# Nanobody replacements against a STAS/SEC14 domain-containing protein

The nanobody covers a mixed surface on its target, a STAS/SEC14 domain-containing protein from Catellatospora. The site combines helices bearing acidic and aromatic side chains, hydrophobic strand residues and several loops.

Target sequence: MSNSIYHDEYGTISHDGGVGLLELTWSPATDHISEADFKALMARFAQTAEQVPTKYVVVDARDLHHRPDADFDGWYDSNVTPCFDRAGVAKLAVLMRPAEAAEAEPSPEGPATFPTAYFDSMQSVRDWLRTG

Starting nanobody: QVQLVESGGGLVQAGGSLRLSCAASGFTSSSFVVAWFRRAPGKEREFVAAITRLFGATFYTDSVKGRFTISRDHAKNTVSLQMNSLRPEDTAVYYCAADNLLLPSRSADEYDYWGQGTRVTVSA

Every structure and outcome here is inferred from a prediction model, not measured. Each round makes replacements in the template, meaning the best design so far. Numbering is sequential along each chain and follows no antibody scheme.

## Round 1: R to V at position 106

The binder's R106, in CDR3, rests against target A99 and E100. From what the model says, valine here likely diminishes binding, so the template stays. No reliable pose emerges to explain why.

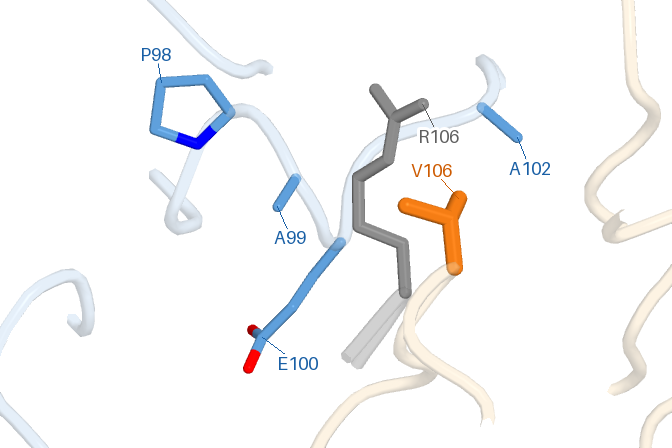
R to V at position 106, with the old side chain gray, the new one orange and target P98, A99, E100 and A102 blue. Each close-up shows one of several predicted models, with close polar atoms joined by dashes; a bond that most other predictions lack is treated as absent in the text.

## Round 2: S to K at position 30, T to L at position 58

S30 in CDR1 grazes target D73, while T58 in CDR2 has no stable contact. The variant is predicted to perform far worse than the template and is dropped. Its placement is uncertain, and neither replacement can be blamed alone.

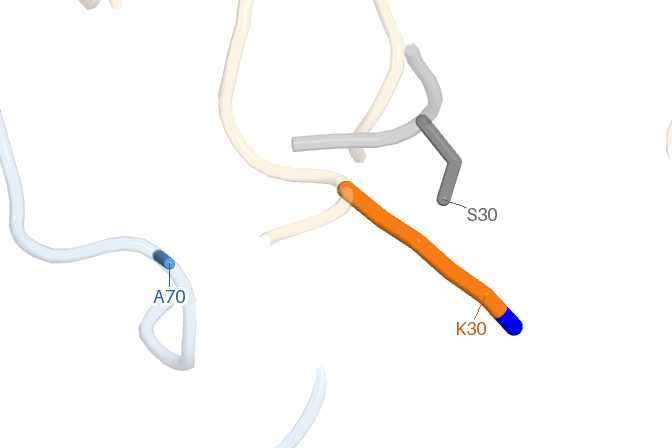
S to K at position 30 near target A70, overlaid on the template's pose.

## Round 3: F to Y at position 32, F to H at position 55

F32 in CDR1 makes no lasting contact, and F55 in CDR2 lies against target D77 and G110. Following these replacements, predicted binding is greatly enhanced, and both enter the template.

The binder's H55 hydrogen-bonds to target D77 and the G110 backbone, and touches E109. Binder Y32 still has no regular partner, while L54 and N100 each lose a hydrogen bond. Histidine's polar ring plausibly suits this acidic patch better than phenylalanine, though a contribution from Y32 cannot be excluded.

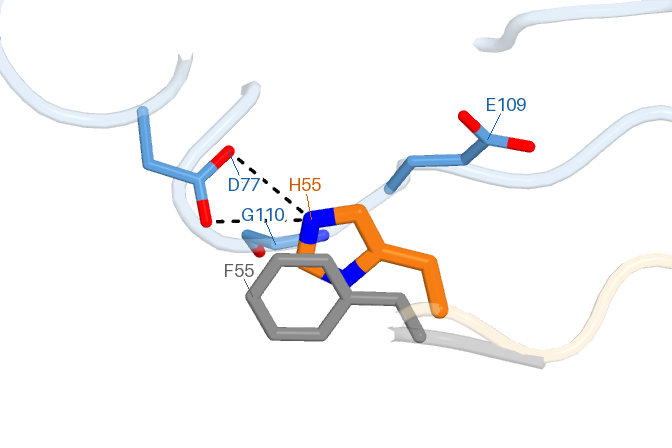
F to H at position 55 with target D77, E109 and G110.

## Round 4: R to F at position 53

R53 in CDR2 forms a salt bridge with target D73 and hydrogen-bonds to the D69 backbone. The model suggests that phenylalanine sharply diminishes binding, so arginine stays. There is no dependable pose, but a phenyl ring can supply neither polar interaction, which may explain the loss.

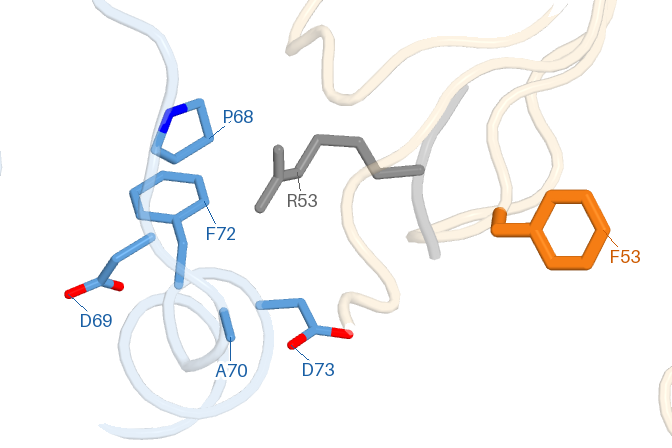
R to F at position 53 with target P68, D69 and D73.

## Round 5: F to W at position 59, R to Y at position 106

F59 in CDR2 sits on target M96 and Y118, and R106 in CDR3 meets target A99. In the model, this variant performs far worse than the template, which is kept. No convincing complex forms. Tryptophan may be too bulky, but its effect cannot be separated from the tyrosine's.

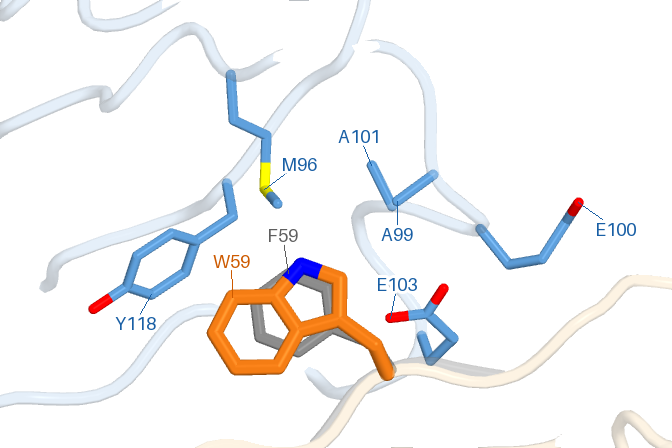
F to W at position 59 near target M96 and Y118, overlaid on the template's pose.

## Round 6: R to S at position 53

Serine replaces the CDR2 arginine that links target D73 and the D69 backbone. With this replacement, predicted binding is reduced, and the template stands.

The binder's S53, S31 and L54 all gain hydrogen bonds to target D73, but the salt bridge and the D69 bond disappear. Neutral hydrogen bonds apparently cannot make up for arginine's charge and reach.

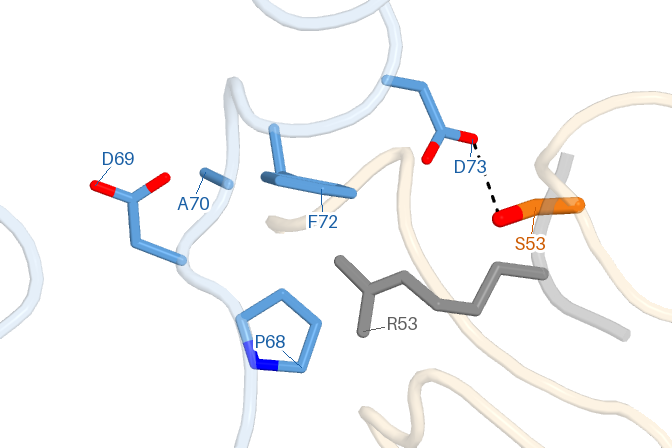
R to S at position 53 with target D69 and D73.

## Round 7: R to V at position 106

This replacement returns on a template carrying Y32 and H55, where the binder's R106 touches only target A99. By the model's account, it likely enhances binding, and V106 is carried forward.

Valine keeps the A99 contact, so a small nonpolar group seems sufficient. Elsewhere, binder R53 gains a hydrogen bond to the target's P68 backbone, while some packing on target D73 and L64 is lost. These contacts do not clearly explain the reversal from round 1, but the effect evidently depends on the surrounding sequence.

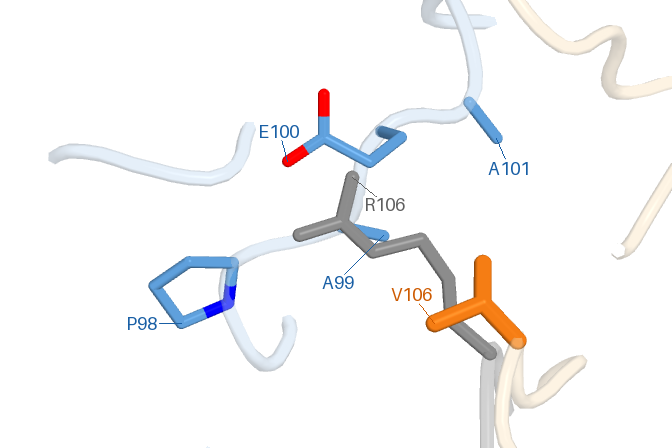
R to V at position 106 with target A99, E100 and A101.

## Round 8: H to Q at position 55, F to M at position 59

In CDR2, H55 hydrogen-bonds to target D77, and F59 covers target M96 and Y118. The variant is computed to fare far worse than the template and is set aside. Its pose is unresolved. Trading both rings for flexible chains may cost shape complementarity at either site.

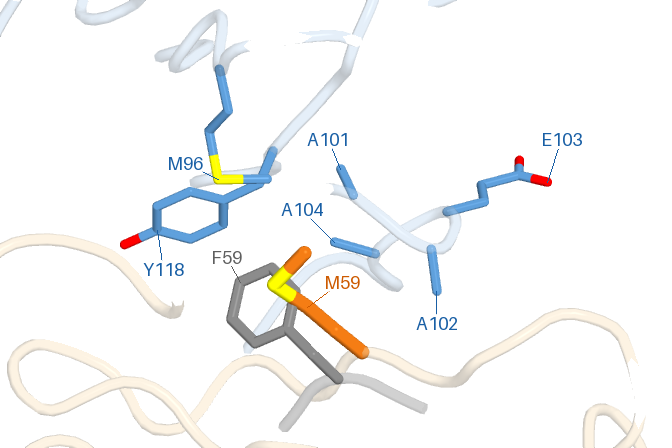
F to M at position 59 with target M96 and Y118.

## Round 9: A to F at position 57

A57 in CDR2 tucks against target Y118. After the replacement, modelled binding is greatly reduced, so alanine stays.

Phenylalanine reaches target A104, E109 and T116 as well as Y118, but binder R53 loses its bond to the target's P68 backbone. The larger ring may push CDR2 out of position, so extra contact need not mean a better fit.

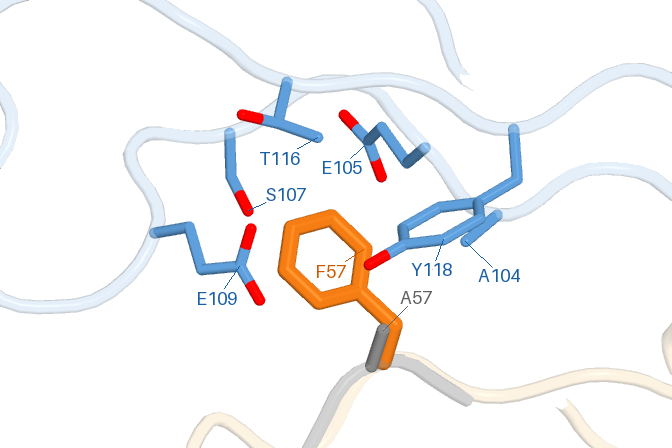
A to F at position 57 with target A104, E109, T116 and Y118.

## Round 10: R to S at position 53, H to G at position 55

In CDR2, R53 holds target P68, D69 and D73, while H55 engages target D77, E109 and G110. The model indicates that the pair likely weakens binding severely, and neither is kept.

Serine hydrogen-bonds to D73, and glycine merely brushes target S107. Losing both the salt bridge and the D77 bond probably outweighs the contacts gained elsewhere.

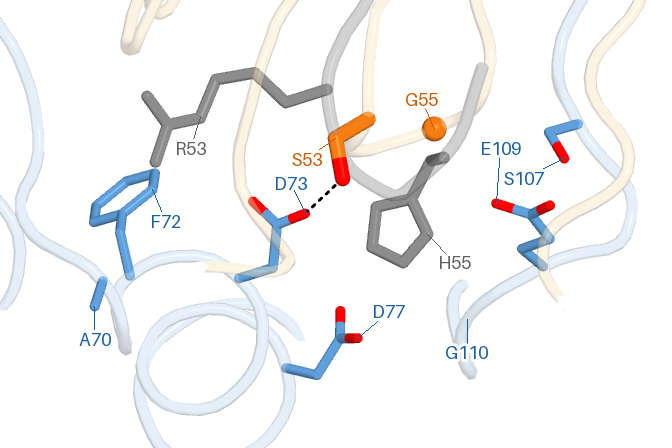
R to S at position 53 and H to G at position 55 with target D73, D77 and S107.

## Round 11: S to V at position 30, P to R at position 104

S30 in CDR1 skims target D73, and P104 in CDR3 lightly meets target M96. Predicted performance falls far below the template's, so both are discarded. The model cannot place the variant reliably. Proline may help shape CDR3, though this pairing does not isolate it.

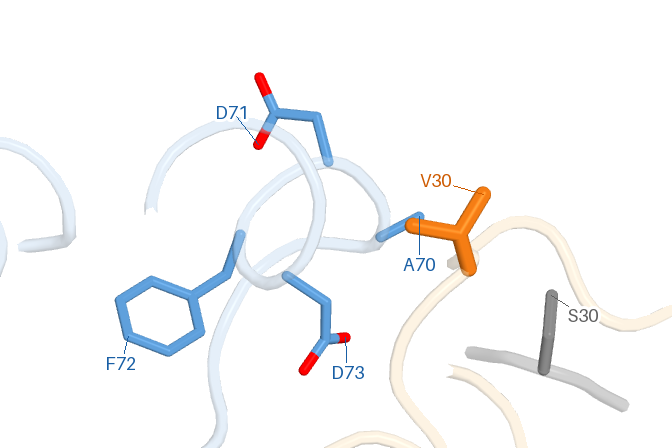
S to V at position 30 near target A70 and D73, overlaid on the template's pose.

## Round 12: N to D at position 100

N100 in CDR3 leans on target R67. Following the replacement, computed binding drops steeply, and the template is unchanged.

Aspartate does form a salt bridge with R67, so that contact does not explain the result. The binder's D99 and E110 already pair with this arginine, and another carboxylate might add more repulsion and desolvation cost than attraction.

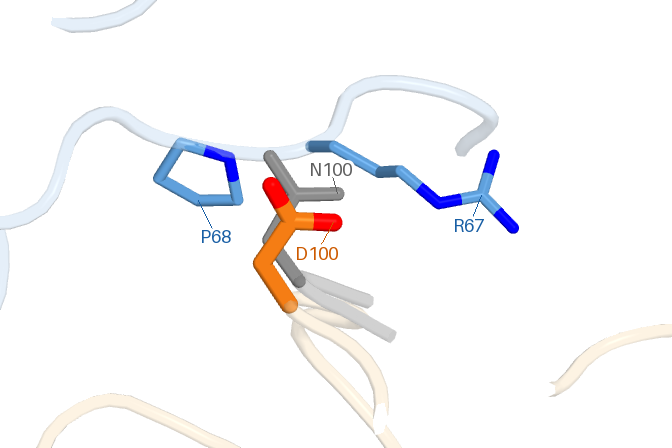
N to D at position 100 with target R67 and P68.

## Round 13: N to S at position 100, L to G at position 101

Both CDR3 residues press against target R67. From what the model says, replacing them likely enhances binding, and both replacements join the template.

The smaller residues only skim the target loop around R67. Binder L102 gains contact with target F38, and binder R53 with target D73, although binder E110 loses its salt bridge to R67. Less bulk may let CDR3 settle more comfortably, with the credit belonging to the pair.

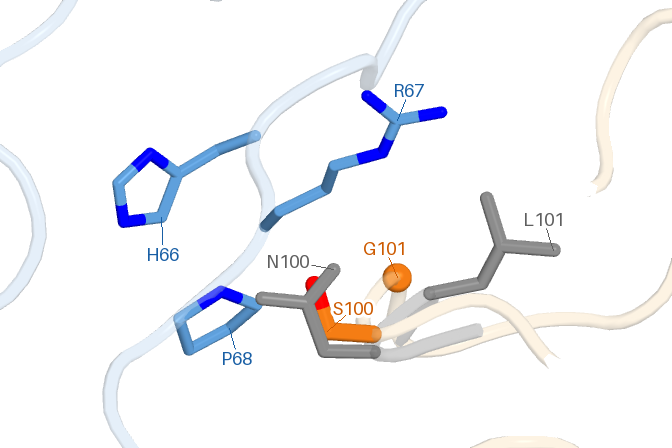
N to S at position 100 and L to G at position 101 with target H66, R67 and P68.

## Round 14: F to V at position 59

F59 in CDR2 now spans target M96, A102 and Y118. The valine variant is predicted to perform far worse than the template and is dropped. Only the A102 contact survives, suggesting that valine is too short to cover this hydrophobic patch.

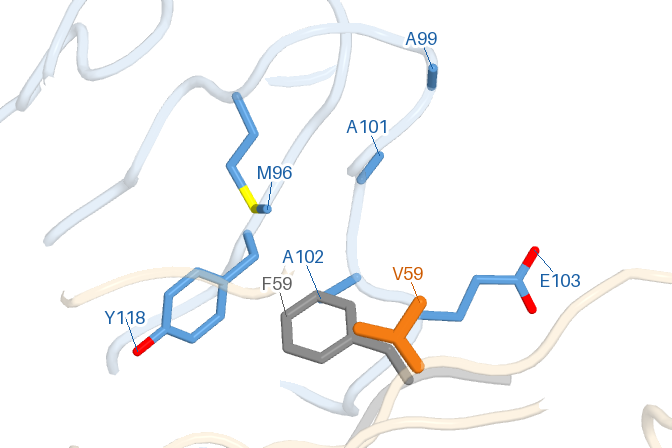
F to V at position 59 with target M96, A102 and Y118.

## Round 15: R to S at position 53, H to F at position 55

In CDR2, R53 bonds to target P68, D69 and D73, and H55 to target D77. With both replaced, expected binding is greatly reduced, so the template holds. No trustworthy pose results, but the loss fits an acidic surface that prefers positive charge and hydrogen-bond donors.

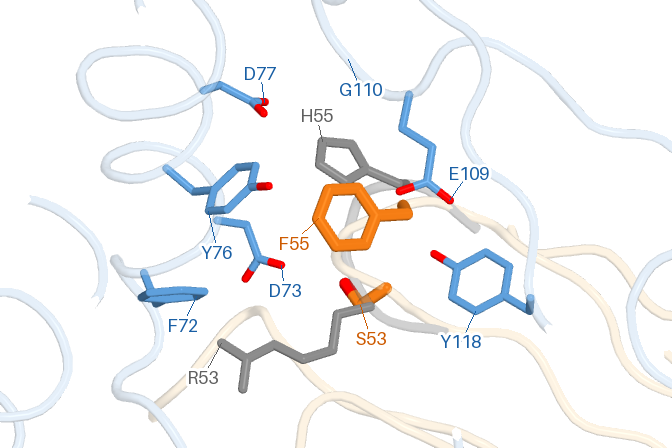
R to S at position 53 and H to F at position 55 near target D73 and D77, overlaid on the template's pose.

## Round 16: R to Y at position 53

The binder's R53 pairs with target D73 and bonds to the P68 and D69 backbone. According to the model, tyrosine likely diminishes binding greatly, and arginine remains. The pose is uncertain, but a hydroxyl on a ring seems a poor substitute for a charged, flexible side chain.

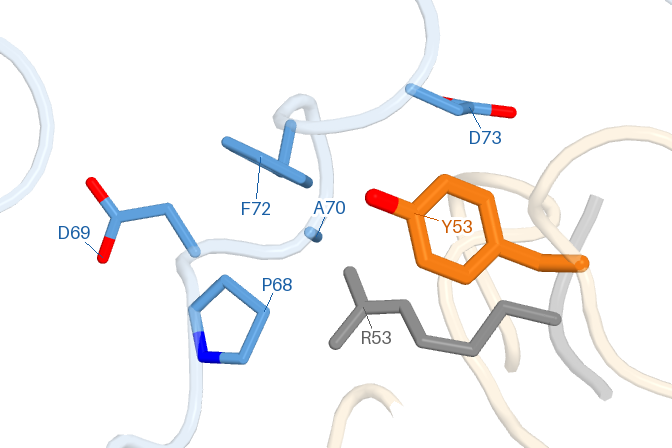
R to Y at position 53 with target P68, D69 and D73.

## What this target wants from a binder

The best design is the template from round 13, predicted to bind far better than the start, with a confidently modelled interface. It carries Y32, H55, S100, G101 and V106.

Final nanobody: QVQLVESGGGLVQAGGSLRLSCAASGFTSSSYVVAWFRRAPGKEREFVAAITRLHGATFYTDSVKGRFTISRDHAKNTVSLQMNSLRPEDTAVYYCAADSGLLPSVSADEYDYWGQGTRVTVSA

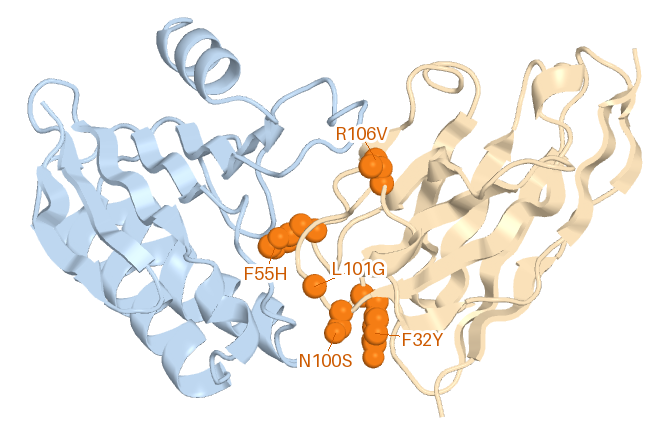
The final complex, with the target pale blue, the binder pale orange and side chains that differ from the start as orange spheres.

The predictions favor polar CDR2 partners for the target's helical aspartates: arginine at position 53 for D73 and the nearby backbone, and histidine at 55 for D77, though histidine arrives only together with Y32. Target R67 pairs with the binder's D99 and D112.

They also favor hydrophobic side chains of matching size. Binder A57 and F59 cover the target patch around M96 and Y118. In CDR3, L102 meets target F38, P68 and F72, L103 meets target V94 and Y118, and P104 meets target M96. A small, neutral pair is preferred at binder positions 100 and 101, as is valine at 106 once Y32 and H55 are present.

The predictions argue against replacing the binder's R53, putting a large ring at 57, shrinking F59 or adding an acid at 100, even when the replacement brings new contacts.